# Editing a minibinder against GrpE

The target was GrpE, the nucleotide exchange factor of the chaperone DnaK. The binding site combined a helical stretch rich in charged residues with strands and loops bearing hydrophobic side chains and glutamines.

Target sequence: MSDQAKDERAPSEAEAAEANAERTEGSIDGDYEALVRLLKENEELKDRALRVAAEMENLRRRTARDVHDARTYAVANFARDMLSVSDNLRRALDAIPAEAKASGDAGFKALIEGVDLTERAMLSALERHGVKKLAPEGEKFDPNFHQAMFEVPNPDVPANTVVQVVQPGYSIGERVLRPAMVGVAKGGPKIAAEAPVEPGPVNEQAEKDA

Starting minibinder, 66 residues: HYKFSYEEGRRIAERLVEKYRDYGSDDELERAKNIAHPVAIAFMKLGFSLEEFEEYAERFFEIFFQ

Computed backbone of the complex, before any changes:
Amino acid sequence: MSDQAKDERAPSEAEAAEANAERTEGSIDGDYEALVRLLKENEELKDRALRVAAEMENLRRRTARDVHDARTYAVANFARDMLSVSDNLRRALDAIPAEAKASGDAGFKALIEGVDLTERAMLSALERHGVKKLAPEGEKFDPNFHQAMFEVPNPDVPANTVVQVVQPGYSIGERVLRPAMVGVAKGGPKIAAEAPVEPGPVNEQAEKDA
Amino acid sequence: HYKFSYEEGRRIAERLVEKYRDYGSDDELERAKNIAHPVAIAFMKLGFSLEEFEEYAERFFEIFFQ
Repeated sequence: MSDQAKDERAPSEAEAAEANAERTEGSIDGDYEALVRLLKENEELKDRALRVAAEMENLRRRTARDVHDARTYAVANFARDMLSVSDNLRRALDAIPAEAKASGDAGFKALIEGVDLTERAMLSALERHGVKKLAPEGEKFDPNFHQAMFEVPNPDVPANTVVQVVQPGYSIGERVLRPAMVGVAKGGPKIAAEAPVEPGPVNEQAEKDA
Repeated sequence: HYKFSYEEGRRIAERLVEKYRDYGSDDELERAKNIAHPVAIAFMKLGFSLEEFEEYAERFFEIFFQ
């Protein structure tokens, strides 16, 4: 019912061609502007997505490291507290004169052995959780792992060699849980313990007393 | 065998704890004592005299509580 072009002649081919050309040219200009806008928006969204993906990967890496560290060091504070118990066990044993240890009755010797076994069992349990006792004897002094308490003349070793362990040090994983307190060789003959080496990194008065 | 006994070294450390009682907290005093006791044992084993240990311990407490 709407076929008016059939009743009259359809527009000439030239008229139809001109009408199509005009619509096509106007549509091309609008399509071009829309395409440019969409390409810009697409590039902006791509850049934002890349930045978000990079931030997510950085977060993932940091979180994985934090979880690893949390698991490795979970017992660090507890283990640090237990070191005082280990120190007290060793101090109790070291307070007994050697002749008393050798000449004591069977009950006393059993007590000494029981305390020594207890200390070793505690240190073994700590080791299973990543706590390792430092072995500084004979090594070069390392301020990252050792704290020098005094110097001892000792011509048999190089200067700054650890020659006495005063208190054992410990590590957990890659961290120092407690530095070893040590006496270090001074090299050559001299009056022993002339000046205390500063315990801890912040006491500058020890340098003035030297 | 040794130039002084553990008890002689311990008494010096305890005397210094009393001398410095008003200079630090109970925790600080306990830490200083827990360092001085093993140092006394180390000085005994290294053949130092009681006077040498006392001199060291007095300087250690002065520095520790400054």

In the starting model, the binder's second helix made most of the contacts, reaching from GrpE's helical Arg91 and Asp94 across to its strand residues Phe150, Gln164, Val166 and Met181. All structures and outcomes here were computed, and none was confirmed by experiment. Each mutant was built from, and compared with, the best design so far, called the incumbent.

## p.Pro38Asp

Binder Pro38, in helix 2, rested against GrpE Val166 and was changed to aspartate. Predicted affinity after this edit was reduced, so the starting design stayed.

The mutant could not be placed on the target with confidence. In this background, a charge beside a valine may have cost more in lost hydration than it recovered through polar contacts.

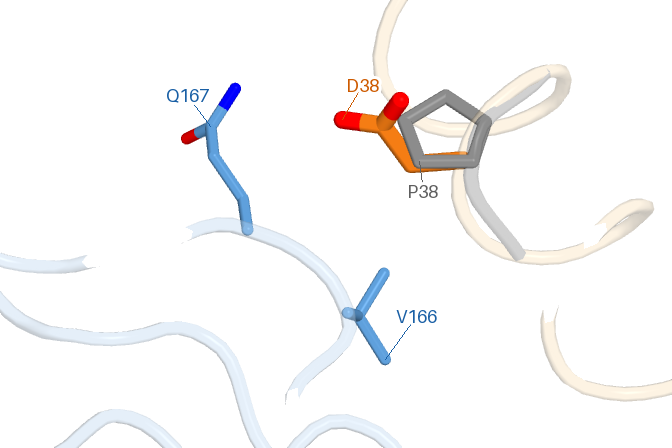
p.Pro38Asp overlaid on the earlier pose near GrpE Val166 and Gln167, with the old side chain gray, the new one orange and target residues blue. Throughout, dashed lines are the polar contacts of just the one model drawn; some don't hold up in repeat predictions, and the text doesn't count them.

## p.Arg59Lys

Binder Arg59, in helix 3, only grazed GrpE Ala195, and lysine kept its positive charge. The mutant was predicted to bind more loosely than the incumbent and was set aside.

No reliable binding arrangement emerged, and so marginal a contact does not explain the loss.

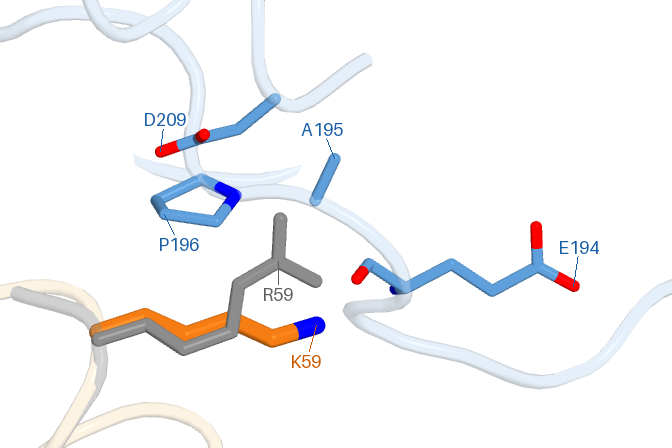
p.Arg59Lys overlaid on the earlier pose near GrpE Glu194, Ala195, Pro196 and Asp209.

## p.Arg59Tyr

The same binder arginine, at the fringe of GrpE Ala195, became a neutral, aromatic tyrosine. With this edit in the binder, predicted affinity fell, and Arg59 stayed.

The mutant's placement was uncertain. Since neither lysine nor tyrosine could stand in, arginine's reach or its guanidinium group may have mattered, though the contacts did not show how.

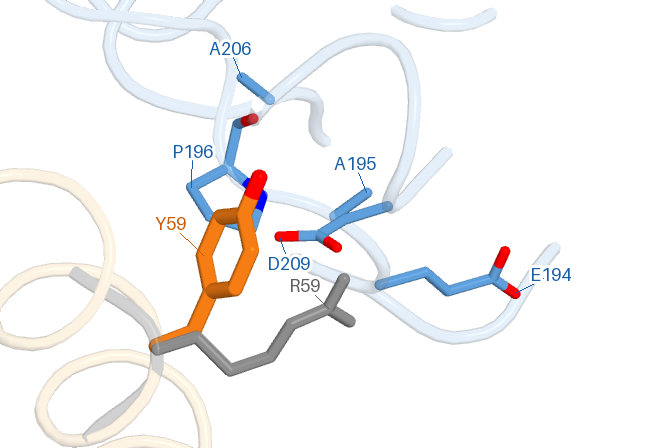
p.Arg59Tyr overlaid on the earlier pose near GrpE Glu194, Ala195, Pro196, Ala206 and Asp209.

## p.Tyr6Arg

Binder Tyr6, in helix 1, lay against GrpE Ala95 and was replaced by arginine. Modelled affinity afterwards was lower, and the edit was dropped.

There was no dependable complex to inspect. Losing the ring probably removed a flat packing surface, and a positive charge near GrpE Arg91 may have added to the cost.

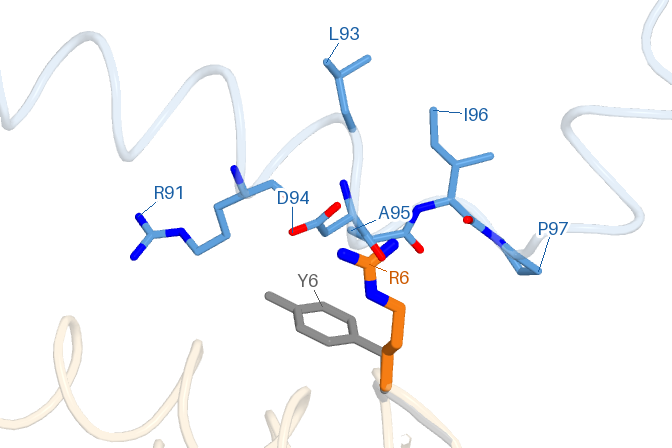
p.Tyr6Arg overlaid on the earlier pose near GrpE Arg91, Asp94, Ala95 and their neighbours.

## p.Leu46Val

Binder Leu46, in helix 2, touched GrpE Phe150 and Gln164 and was shortened to valine. This binder came out looser than the incumbent in the prediction, so leucine remained.

Its position on GrpE was unresolved. Valine may have fallen short of the strand surface, and its beta-branched shape suits a helix less well.

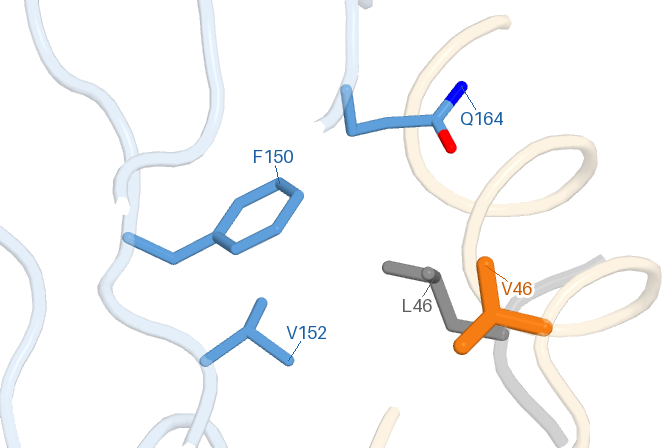
p.Leu46Val overlaid on the earlier pose near GrpE Phe150, Val152 and Gln164.

## p.His37Leu

Binder His37, in helix 2, leaned on GrpE Arg91 and was exchanged for leucine. When this edit went in, predicted affinity rose sharply, and the mutant became the incumbent.

Leu37 still lay against Arg91, but the binder shifted on the target. Arginine has a hydrocarbon stem beneath its charged tip, and leucine plausibly fitted that stem better than a polar ring did. Leucine also favors helices, which may have steadied this part of the binder.

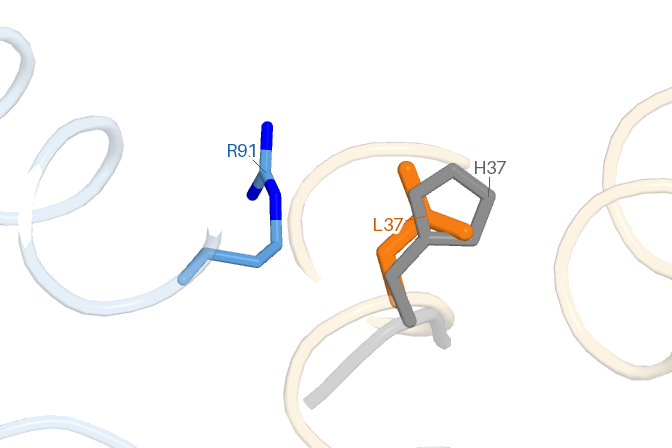
p.His37Leu beside GrpE Arg91.

## p.Lys19Glu

With Leu37 carried forward, binder Lys19 in helix 1, which had no consistent contact with GrpE, became glutamate. Predicted affinity after the charge reversal was greatly reduced, and lysine was kept.

The complex could not be modelled confidently, and direct contacts offer no explanation. An effect on the binder's own fold or overall charge is possible.

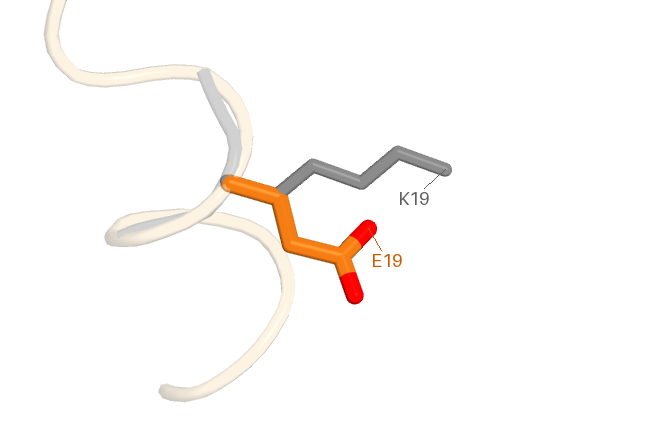
p.Lys19Glu overlaid on the earlier pose, with no target residue close enough to draw.

## p.Phe43Leu

Binder Phe43, in helix 2, sat against GrpE Phe150 and was changed to leucine. The mutant was predicted to be far looser than the incumbent and went no further.

It had no trustworthy placement. Leucine preserved hydrophobic character, so the size or flat aromatic face of phenylalanine was probably what counted.

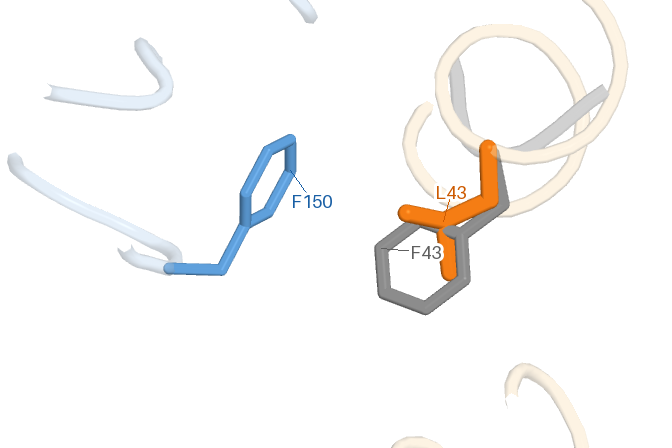
p.Phe43Leu overlaid on the earlier pose near GrpE Phe150.

## p.Tyr6Glu

In the Leu37 incumbent, binder Tyr6 hydrogen-bonded to GrpE Arg91 and packed against both Arg91 and Ala95. When glutamate took its place, computed affinity fell steeply, so the edit was discarded.

No clear binding mode remained. Glutamate could in principle pair with Arg91, but it lacks the ring's packing surface and might also have been repelled by GrpE Asp94.

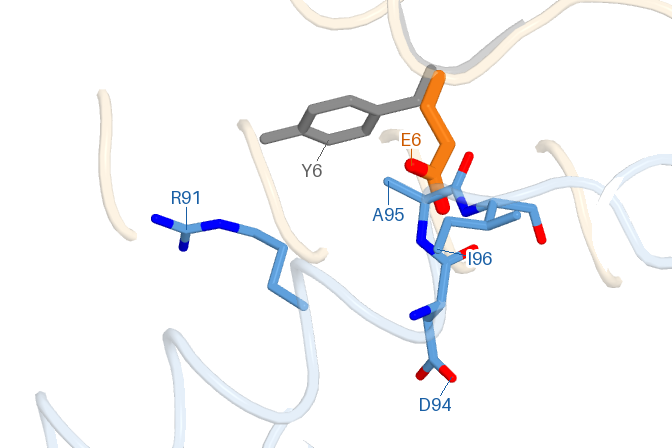
p.Tyr6Glu overlaid on the earlier pose near GrpE Arg91, Asp94, Ala95 and Ile96.

## p.Leu46Thr

Binder Leu46, still in contact with GrpE Phe150 and Gln164, became threonine. Expected affinity after this edit was much lower, and the incumbent stood.

The mutant's contacts could not be read reliably. Threonine is short and beta-branched like valine, with added polarity, so both results suggested a need for leucine's longer hydrophobic reach.

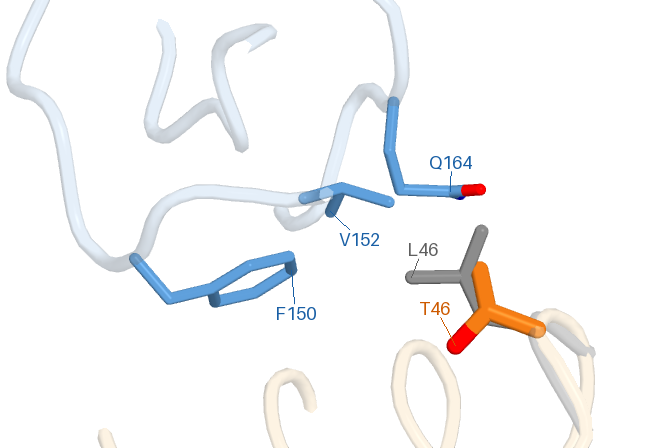
p.Leu46Thr overlaid on the earlier pose near GrpE Phe150, Val152 and Gln164.

## p.Ala42Trp

Binder Ala42, in helix 2, touched GrpE Phe150 and Gln164 and was enlarged to tryptophan. The prediction was for a far looser binder than the incumbent, and alanine stayed.

No convincing complex formed in the model. Where a methyl group already reached the target, an indole probably had no room and forced the surfaces apart.

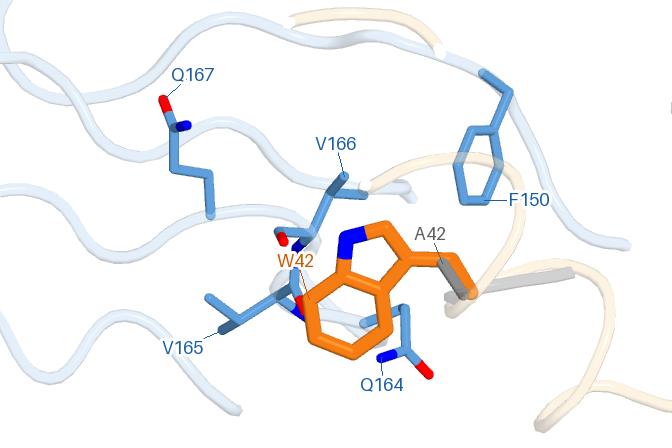
p.Ala42Trp overlaid on the earlier pose near GrpE Phe150 and Gln164 through Gln167.

## p.Tyr56Leu

Binder Tyr56, in helix 3, packed against GrpE Met149 and hydrogen-bonded to its backbone. With leucine put there, predicted affinity dropped heavily, and the edit was not kept.

The binding geometry was uncertain. Leucine lacks both the ring and the hydroxyl, so this mutant alone could not separate lost packing from lost hydrogen bonding.

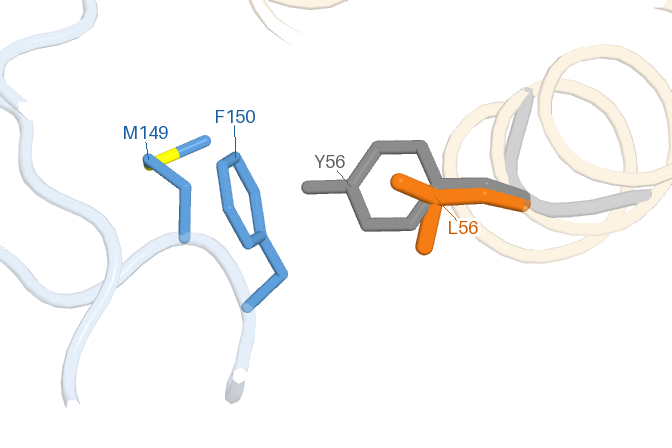
p.Tyr56Leu overlaid on the earlier pose near GrpE Met149 and Phe150.

## p.Tyr56Phe

Changing binder Tyr56 to phenylalanine kept the ring that met GrpE Met149 and removed only the hydroxyl. Modelled affinity after this edit was greatly reduced, so tyrosine remained.

This mutant also lacked a credible pose. Because the ring alone was insufficient, the hydroxyl's bond to the Met149 backbone was likely an important anchor.

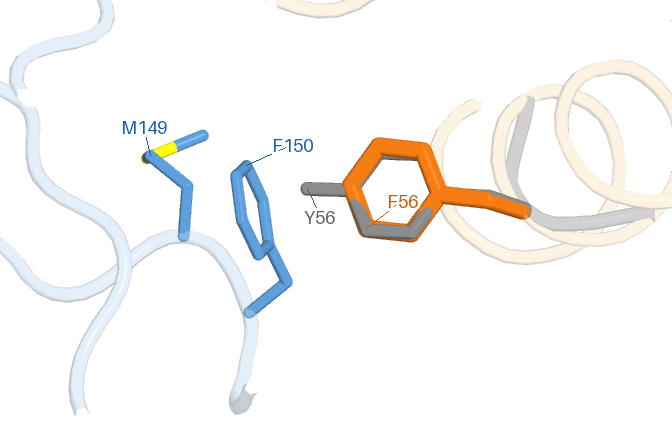
p.Tyr56Phe overlaid on the earlier pose near GrpE Met149 and Phe150.

## p.Tyr6Gln

Binder Tyr6, bonded to GrpE Arg91 and resting on Arg91 and Ala95, became glutamine, a neutral side chain able to hydrogen-bond. This binder was expected to be much looser than the incumbent and was passed over.

It could not be positioned with any certainty. Positive, negative and neutral polar replacements had now all lost ground, pointing to the missing tyrosine ring as the likely common cause.

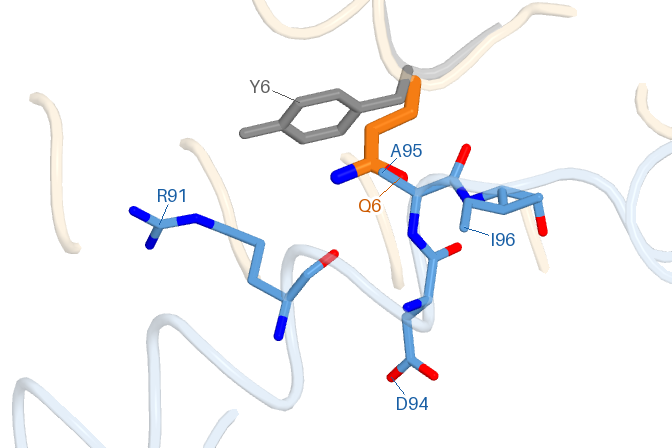
p.Tyr6Gln overlaid on the earlier pose near GrpE Arg91, Asp94, Ala95 and Ile96.

## p.Leu37Tyr

Binder Leu37, lying against GrpE Arg91, was swapped for tyrosine. When the edit went in, predicted affinity fell, and leucine was retained.

Tyr37 still touched Arg91, but the pose moved. Binder Leu46 gained contact with GrpE Val152, while binder Ile41 lost its contact with Arg91. As histidine and tyrosine both trailed leucine, a compact aliphatic group seemed to fit beside this arginine better than a ring.

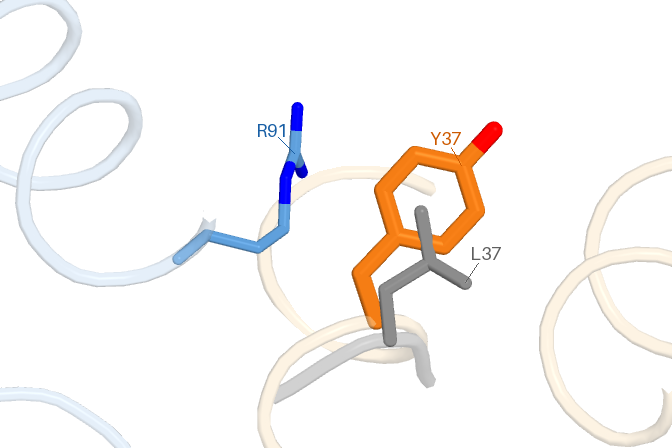
p.Leu37Tyr beside GrpE Arg91.

## p.Pro38Asp

Binder Pro38 still rested on GrpE Val166 in the Leu37 incumbent, where it was changed to aspartate. Predicted affinity after this edit was greatly improved, and the mutant carrying both Leu37 and Asp38 became the incumbent.

Asp38 kept the Val166 contact, formed a salt bridge with GrpE Arg91 and hydrogen-bonded to GrpE Gln167, although it also sat near the like-charged GrpE Asp87. The pose shifted. Binder Arg31 gained a salt bridge to GrpE Glu207, binder Asn34 gained packing and a backbone hydrogen bond with Arg91, and binder Ala42 lost touch with GrpE Phe150.

The new polar contacts probably outweighed the nearby repulsion, and removing proline may have eased the helix. Yet the same edit had hurt the starting design, which differed only at position 37. Leu37 plausibly positioned the binder so that aspartate could reach its partners.

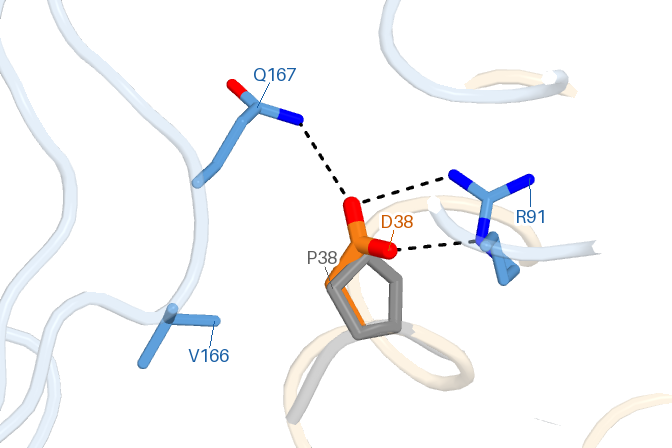
p.Pro38Asp near GrpE Arg91, Val166 and Gln167, with the earlier binder overlaid on the mutant's pose.

## p.Lys45Glu

Binder Lys45, in helix 2, formed a salt bridge with GrpE Asp94 and was switched to glutamate. The mutant was predicted to bind far more loosely than the incumbent, so lysine stayed.

No secure placement was found. The edit most likely turned an attractive pair into two repelling carboxylates.

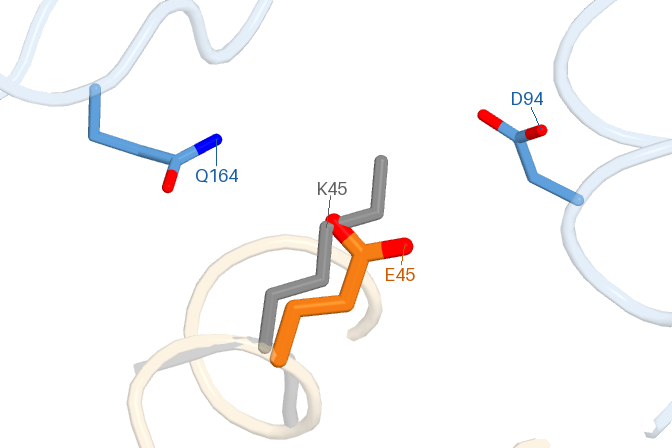
p.Lys45Glu overlaid on the earlier pose near GrpE Asp94 and Gln164.

## The resulting design and what GrpE wants

The best design in the series carried p.His37Leu and p.Pro38Asp. It ranked far above the start, and its interface was predicted with confidence.

Final sequence: HYKFSYEEGRRIAERLVEKYRDYGSDDELERAKNIALDVAIAFMKLGFSLEEFEEYAERFFEIFFQ

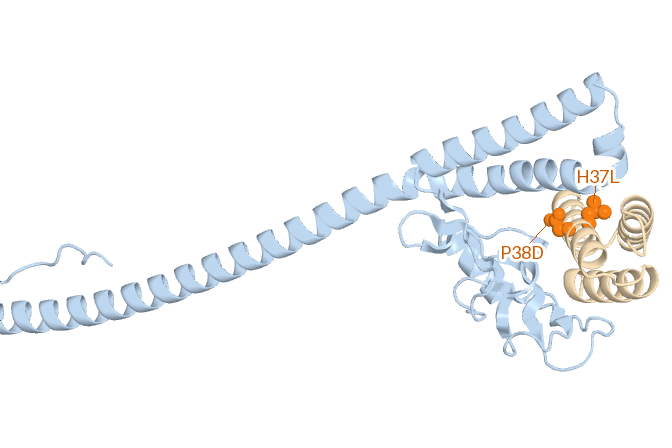
The whole final complex, with GrpE pale blue, the binder pale orange and the side chains from p.His37Leu and p.Pro38Asp as orange spheres.

The predictions favored a binder that surrounded GrpE Arg91. Binder Tyr6, Asn34, Leu37 and Ile41 packed against that residue while Asp38 paired with its charge. Position 6 did best with tyrosine, position 37 with aliphatic leucine, and position 38 with aspartate, though only once Leu37 was present. Nearby, the models preferred a positive side chain at binder position 45, facing GrpE Asp94.

Across the strands, they favored a small residue at binder position 42 beside GrpE Gln164, an aromatic ring at 43 against Phe150, and leucine at 46 spanning Phe150, Val152 and Gln164. Binder position 56 called for tyrosine, hydroxyl included, to reach the backbone of GrpE Met149. Further contacts from binder Arg31, Ile35, Val39, Phe60 and Ile63 were never probed by an edit.

The predictions argued against bulk at binder position 42, short beta-branched residues at 46, flexible polar residues at 6 and a negative charge at 45. They also favored keeping binder Lys19 and Arg59, so having little contact with GrpE did not make a position safe to change.